Interviewer: The target is a CoA-binding domain-containing protein from Planctomycetota.

Target sequence: MSDAISLFLSAPTYAVAGASARQHKYGNKVFRALIGSGRTAYPLNPITEEIEGHQAYPRIQDLPTVPEAVSIITPPEVTRKVVADAIDAGVKHLWMQPGAEDDEASQAAREAGLTVIDDGSCILVLLARE

Starting binder sequence: EEYREFMRNYEEEEEEYLRRFYEAVERGDEEEAHRVAEEMSERFGEEKPGIDYYPDYAEYLLRERRRR

In silico complex, binder last:
């Protein structure tokens, strides 16, 4: 297990970009897995106000606290916006699922001091091992 | 060799869906934008979870377009 993965999974608070009112979506599986593991997580969605029975928030800046880690399951164009918000808010760790990667966003995050997982690793696989 | 050709065709198909999606959004064709987003999510979303979000993104982009 890489140091970045270990740091991410040890965070006290999480946000999930990519969760939806459509409960079968991949971002919802990630959100449920984080909650089911006993972790504190908030779902991000620009339109939907409630996801999986939890309050949803449009942006990281709207969350009740700054999350240390953000799981990203969005198209790269959206990933770029989420990463910009994460850097501005003081997030420490990012995990981009397959299909969510953006090289420029990863570079900007790393230059700002964040750890970034963008190597194709799947958070669901890692959470299932616990 | 078969795997590499499969991946090349897969990437070309994905690029075609993306082109159709953004063109539909740009011209305000809401029915087509939603349809392409759902098809793309169903076709690619399991292996590329980032793509599974396109239906939500379609709704967002179309709402932003209507505000203008």
């Amino acid at each position: 297990m890489s140091d970045a993965i270990s740091l991410f999974l040890s965070a006290p608070t999480y946000a999930v970009a990519g969760a939806s009112a459509r409960q079968h979506k991949y971002g919802n599986k990630v959100f449920r897995a984080l909650i089911g593991s006993g972790r504190t997580a908030y779902p991000l969605n620009p339109i939907t106000e409630e996801i999986e029975g939890h309050q949803a928030y449009p942006r990281i800046q709207d969350l009740p606290t700054v999350p240390e880690a953000v799981s990203i399951i969005t198209p790269p164009e959206v990933t770029r916006k989420v990463v910009a918000d994460a850097i501005d808010a003081g997030v420490k760790h990012l995990w981009m699922q397959p299909g969510a990667e953006d090289d420029e966003a990863s570079q900007a995050a790393r230059e700002a001091g964040l750890t970034v997982i963008d190597d194709g690793s799947c958070i669901l696989v890692l959470l299932a091992r616990e | 060799e078969e795997y590499r050709e499969f991946m090349r065709n897969y990437e070309e198909e994905e690029e075609e869906y993306l082109r159709r999606f953004y063109e539909a959004v740009e011209r305000g064709d809401e029915e087509e934008a939603h349809r392409v987003a759902e098809e793309m999510s169903e076709r690619f979303g399991e292996e590329k979870p980032g793509i599974d979000y396109y239906p939500d993104y379609a709704e967002y982009l179309l709402r932003e377009r209507r505000r203008r």

Designer: Every structure and change in binding discussed here is a computer prediction for that variant, not a measurement.

Interviewer: The first trial puts Lys48Arg+Gly50Asn into the binder. What happens?

Designer: Predicted affinity decreases sharply. In the parent sequence, loop residue Lys48 rests against target Gly99, and Gly50, in helix 3, forms a backbone-to-backbone hydrogen bond with target Pro98. The variant cannot be placed reliably on the target, and either mutation could be responsible.

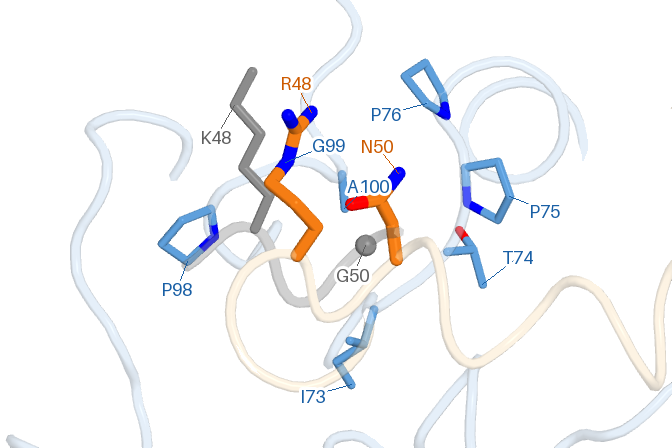
Lys48Arg+Gly50Asn near target Pro98 and Gly99, with old side chains gray, new ones orange and target residues blue. These views use one predicted model apiece and draw its polar contacts as dashes; the text goes by what most predictions agree on, which may be fewer bonds.

Interviewer: What about Tyr57Asn, in helix 3?

Designer: That is expected to hurt badly. Tyr57 hydrogen-bonds to target Glu77 and lies against both Glu77 and Val78. Asparagine is probably too short to do the same, and no dependable binding arrangement emerges.

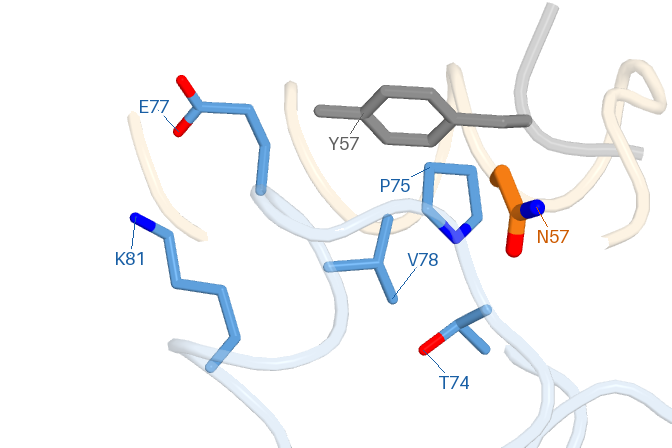
Tyr57Asn beside target Glu77 and Val78.

Interviewer: And Tyr53Val, a turn earlier?

Designer: It is predicted to be very damaging. The tyrosine sits against target Gly18, Thr74 and Pro75, whereas valine misses Gly18. Binder Tyr57 picks up contacts with target Gly18 and Pro46 but loses its hydrogen bond to Glu77, and binder Asp56 loses its bond to target Asn45. The smaller side chain seems to unsettle its neighbours.

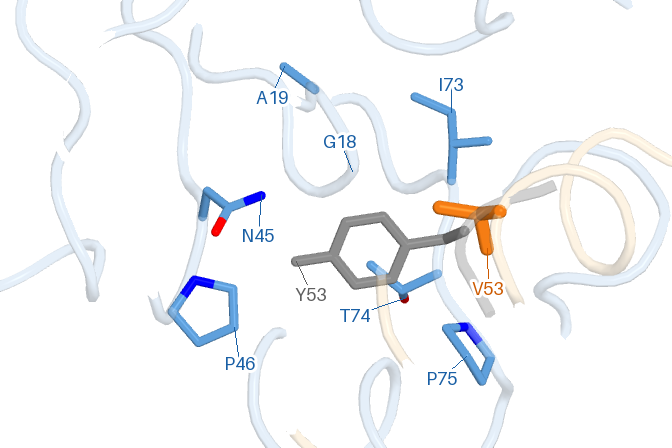
Tyr53Val with target Gly18, Thr74 and Pro75.

Interviewer: How does Tyr60Val fare, farther along that helix?

Designer: Predicted affinity falls steeply. Tyr60 covers target Pro46 and Ile47, while valine reaches only Pro46. This nonpolar patch apparently needs a broader side chain.

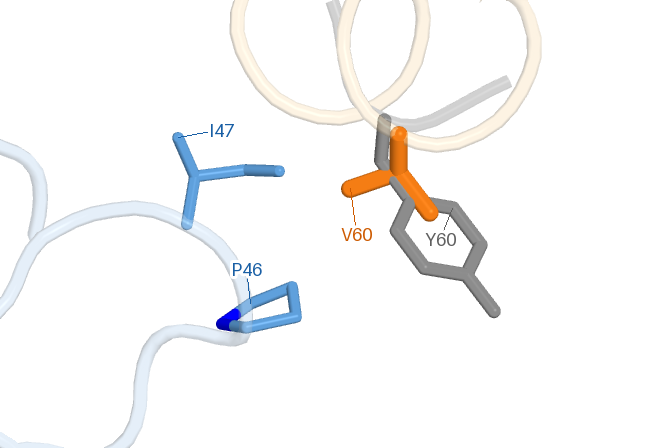
Tyr60Val next to target Pro46 and Ile47.

Interviewer: What does Pro49Ala do at the start of helix 3?

Designer: It is expected to hurt a great deal. Pro49 nestles against target Tyr26 and Pro98, and with alanine the binder's placement becomes uncertain. Proline's ring may supply both a nonpolar surface and a rigid start to the helix.

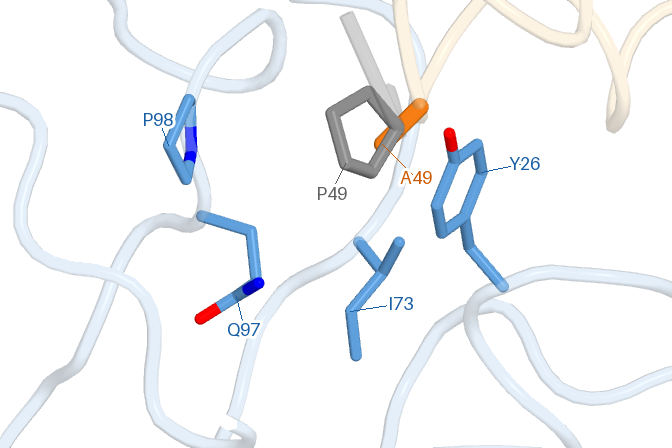
Pro49Ala with target Tyr26 and Pro98.

Interviewer: And next door, Gly50Leu?

Designer: The mutation is predicted to be severely damaging. Gly50 comes close enough to bond with the backbone of target Pro98, and the leucine variant has no convincing bound structure. A bulky side chain probably blocks that approach.

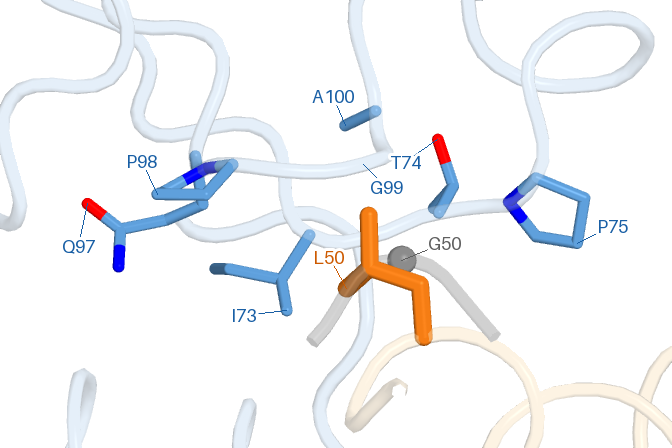
Gly50Leu among target Ile73, Thr74, Pro98 and Gly99.

Interviewer: What comes of Gly45Leu+Lys48Ser?

Designer: A large decrease in predicted affinity. Gly45, in helix 2, only grazes target Tyr26, while Lys48 leans on target Gly99. The new complex is too uncertain to read contacts from, and the two effects cannot be separated.

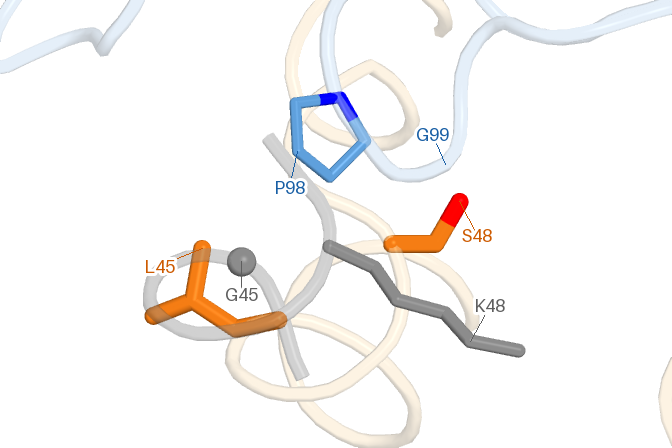
Gly45Leu+Lys48Ser with target Pro98 and Gly99.

Interviewer: Back at position 53, how about Tyr53Arg?

Designer: It is expected to hurt greatly. The tyrosine's partners, target Gly18, Thr74 and Pro75, are uncharged and likely suit a flat ring better than a flexible, charged chain. With arginine, the binder finds no reliable seat.

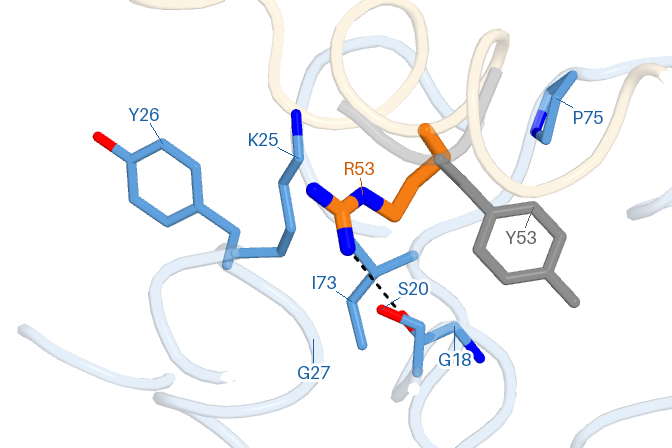
Tyr53Arg near target Gly18, Ile73 and Pro75.

Interviewer: What happens with Met7Arg+Lys48Phe?

Designer: Predicted affinity increases, and this becomes the parent sequence. Met7, in helix 1, has no steady target contact, while Arg7 brushes target Gly99 and Glu101. Phe48 keeps the lysine's contact with target Gly99 and adds Pro98, although binder Asp52 stops packing against target Lys25. A ring against proline and a positive charge near glutamate are both plausible gains, but neither mutation can take the credit alone.

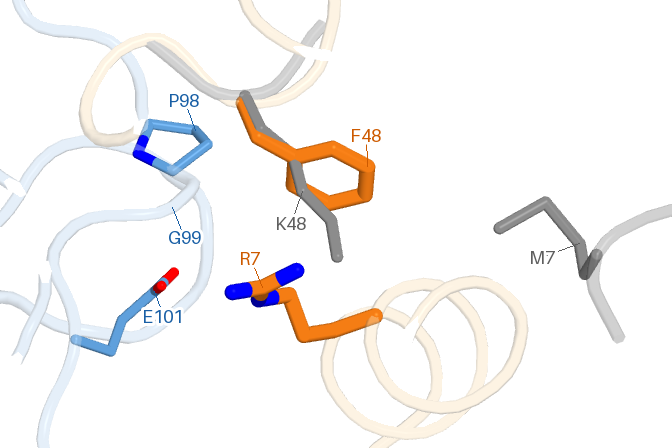
Met7Arg+Lys48Phe with target Pro98, Gly99 and Glu101.

Interviewer: On that parent sequence, what does Tyr53Asn do?

Designer: It is predicted to be damaging. Asparagine keeps the contact with target Pro75 and hydrogen-bonds to the backbone of Gly18 and Ile73, but gives up the ring's packing against Gly18 and Thr74. Salt bridges appear elsewhere, while binder Ser41 and Asp52 lose hydrogen bonds to target Lys25 and Tyr26, respectively. The new polar contacts seem not to repay those losses.

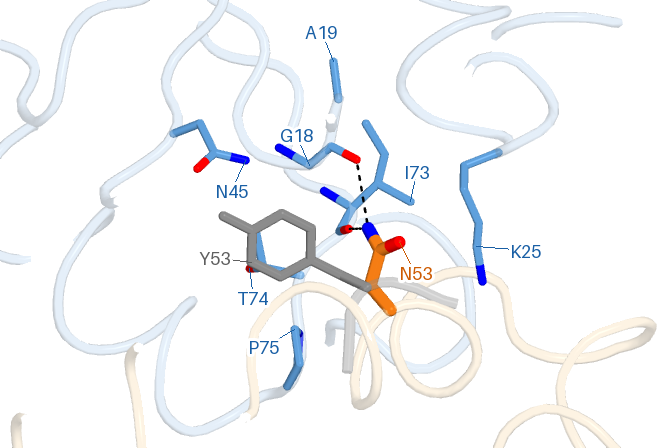
Tyr53Asn with target Gly18, Ile73 and Pro75.

Interviewer: And Pro55Tyr, within helix 3?

Designer: Predicted affinity drops a long way. Pro55 only skims target Arg22 and Lys25, and tyrosine makes fuller contact with Arg22. Despite some other gains, binder Asp56 and Glu59 lose touch with target Ile47, and binder Tyr57 loses its hydrogen bond to target Glu77. Replacing the proline may alter how the helix lies.

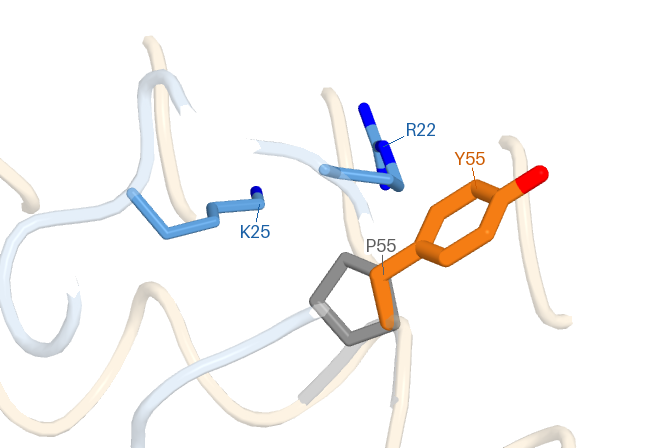
Pro55Tyr beside target Arg22 and Lys25.

Interviewer: How does Tyr60Phe compare?

Designer: It is predicted to be tolerated, with essentially no change, so the parent sequence keeps tyrosine. Phenylalanine covers target Pro46 and Ile47 just as tyrosine does. Together with the valine result, this suggests that the ring matters and the hydroxyl is dispensable.

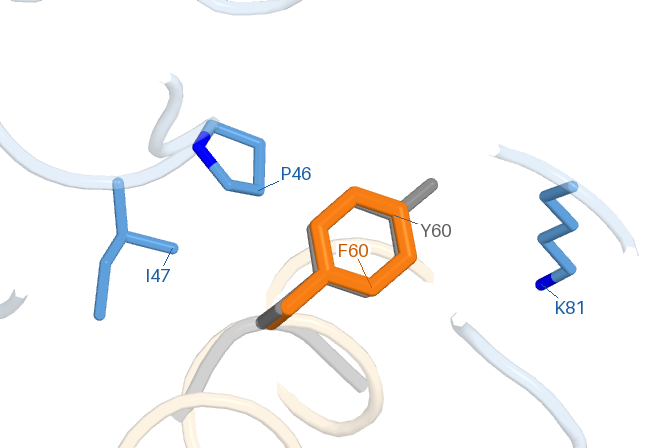
Tyr60Phe with target Pro46, Ile47 and Lys81.

Interviewer: What about Arg4His, in helix 1?

Designer: Predicted affinity stays about level, and the mutation is not carried forward. Arg4 forms salt bridges with target Asp103 and Asp118 and bonds to the Asp118 backbone, whereas histidine makes no lasting contact. The contacts do not explain why that loss costs so little.

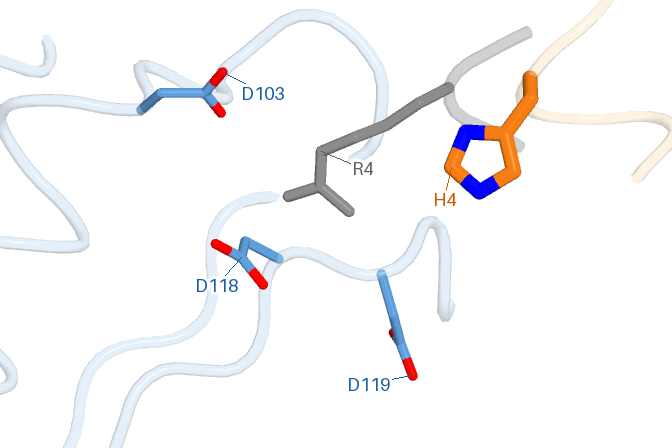
Arg4His near target Asp103, Asp118 and Asp119.

Interviewer: And Tyr3His+Asp52Ala?

Designer: The pair is expected to hurt severely. Tyr3, in helix 1, lies against target Pro98, Glu101, Asp119 and Gly120 and hydrogen-bonds to Gly99 and Glu101; histidine holds none of these. In helix 3, Ala52 keeps a backbone hydrogen bond to target Lys25 but loses the aspartate's salt bridge to it and its contacts with target Tyr26. Either loss could account for the result.

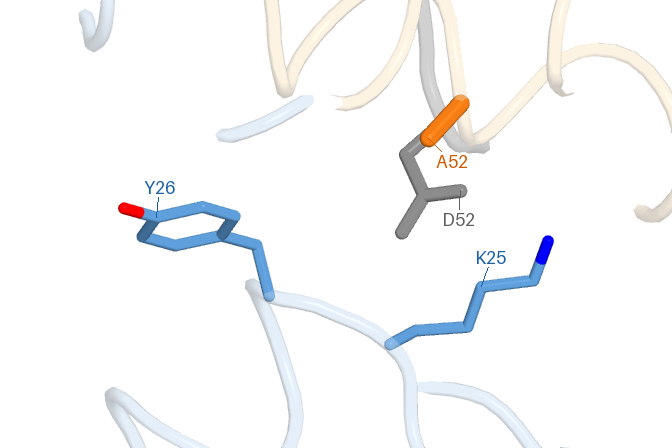
Asp52Ala beside target Lys25 and Tyr26.

Interviewer: What does Gly50Ala do?

Designer: It decreases predicted affinity. Alanine preserves the backbone bond to target Pro98 and adds contacts with Ile73, Thr74, Gly99 and Ala100. However, binder Ser41, Asp52 and Asp56 lose hydrogen bonds to target Lys25, Tyr26 and Asn45, respectively. Even a methyl group may act as a wedge here, which would fit the larger penalty for leucine.

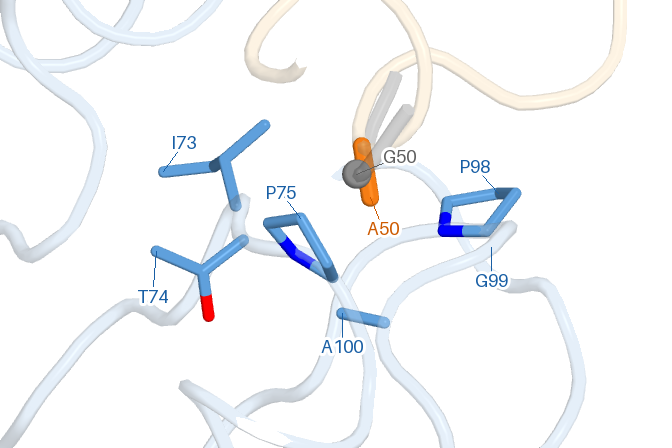
Gly50Ala among target Ile73, Thr74, Pro98, Gly99 and Ala100.

Interviewer: How about Gly50Asn+Tyr53Gln?

Designer: That is predicted to be highly damaging, and no trustworthy complex results. It adds bulk where glycine meets target Pro98 and removes the ring facing target Gly18, Thr74 and Pro75. Both mutations may contribute, judging by the single substitutions at these positions.

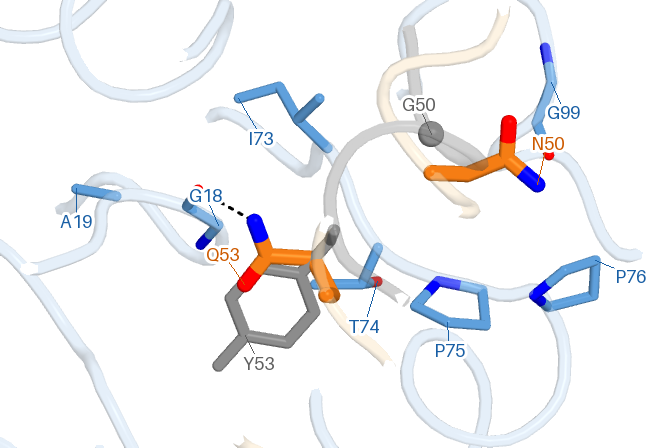
Gly50Asn+Tyr53Gln with target Gly18, Thr74, Pro75 and Gly99.

Interviewer: What is the outcome for Asp52Ala+Pro55Ile?

Designer: Predicted affinity decreases greatly. Ala52 retains none of the aspartate's contacts with target Lys25 and Tyr26, while Ile55 presses on target Arg22, which proline only skims. Some contacts appear elsewhere, but binder Pro49 and Gly50 both lose their hold on target Pro98. The start of helix 3 seems to shift, through either mutation or both.

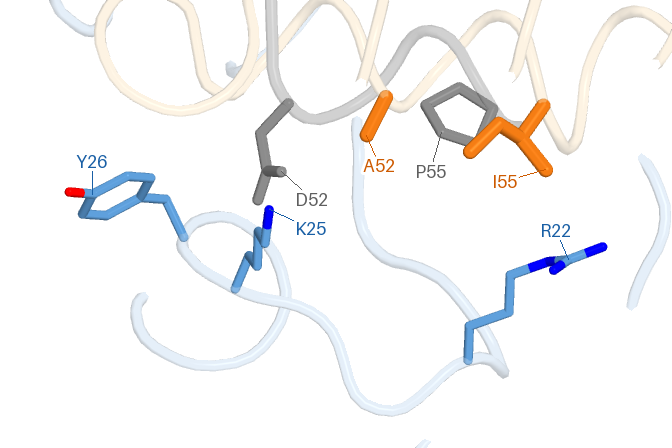
Asp52Ala+Pro55Ile near target Arg22, Lys25 and Tyr26.

Interviewer: And Glu1Ser, at the binder's N-terminus?

Designer: It is expected to help, and it joins the parent sequence. Neither glutamate nor serine makes steady contact with the target, though binder Arg4 gains a contact with target Glu101. Removing a negative charge near an acidic part of the target might be favorable, but the contacts alone do not establish a reason.

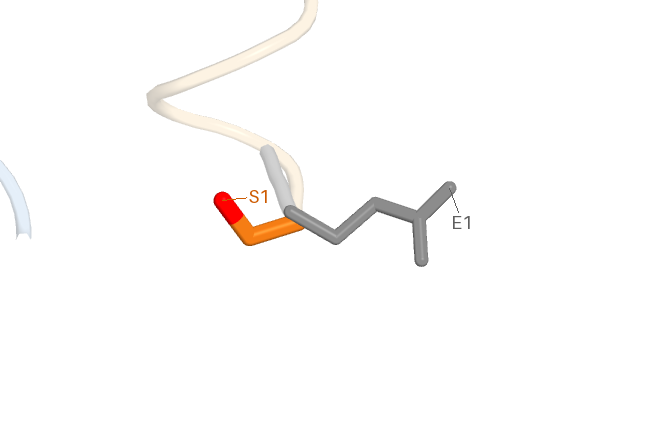
Glu1Ser, with no target residue close enough to be drawn.

Interviewer: From there, what does Arg4Lys+Asp52Phe do?

Designer: It is predicted to be strongly damaging. In the parent sequence, Arg4 pairs with target Asp103 and Asp118, and Asp52 with target Lys25; the variant has no reliable placement. Lysine keeps the positive charge, while phenylalanine swaps a negative one for bulk, so position 52 is the likelier cause, though this trial does not isolate it.

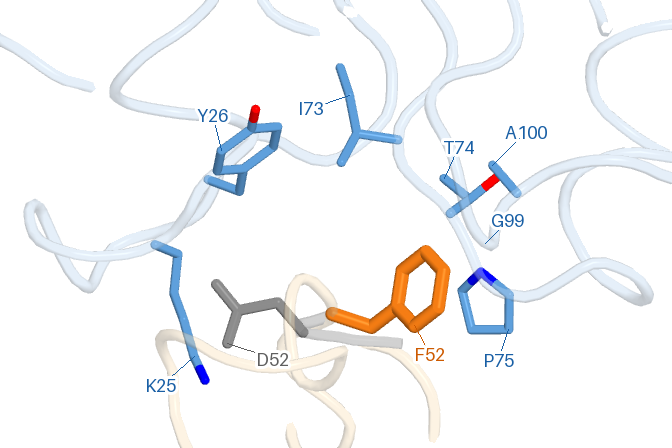
Asp52Phe with target Lys25, Tyr26 and nearby residues.

Interviewer: Which design comes out best overall?

Designer: The one carrying Glu1Ser+Met7Arg+Lys48Phe. Its predicted affinity is far higher than that of the starting binder, and its interface is modelled with confidence.

Final binder sequence: SEYREFRRNYEEEEEEYLRRFYEAVERGDEEEAHRVAEEMSERFGEEFPGIDYYPDYAEYLLRERRRR

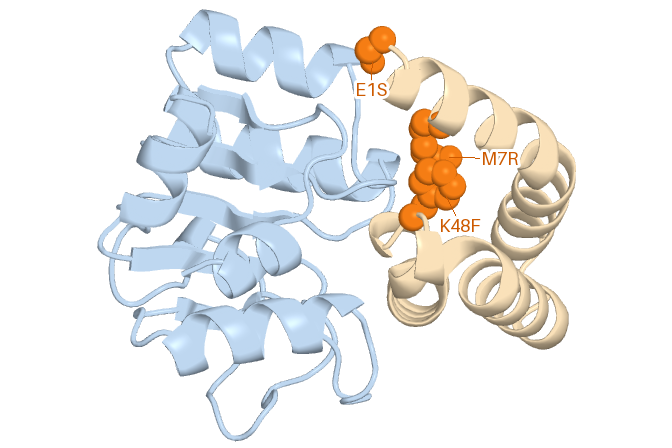
The whole final complex, with the target pale blue, the binder pale orange and the side chains of Glu1Ser+Met7Arg+Lys48Phe as orange spheres.

Interviewer: So what does this target want from a binder?

Designer: The predictions favor an interface built on helix 3 and the loop before it. Binder Phe48 and Pro49 put rings against target Pro98, and Gly50 lets the two backbones meet. Binder Asp52 offers a negative charge to target Lys25, although it is only ever changed alongside another residue, and binder Asp56 hydrogen-bonds to target Ser20 and Asn45.

They also favor aromatic side chains along that helix: Tyr53 against target Gly18, Thr74 and Pro75, Tyr57 against target Glu77 and Val78, and tyrosine or phenylalanine at position 60 over target Pro46 and Ile47. In helix 1, Tyr3, Arg4 and Arg7 meet the target's acidic patch around Glu101, though histidine is tolerated at position 4, and serine is preferred to glutamate at position 1.

The changes they disfavor in the binder are adding a side chain at position 50, replacing Pro49 or Pro55, and trading the rings at 53, 57 or 60 for nonaromatic side chains. Extra contacts at one position are a poor guide to predicted affinity when hydrogen bonds are lost elsewhere.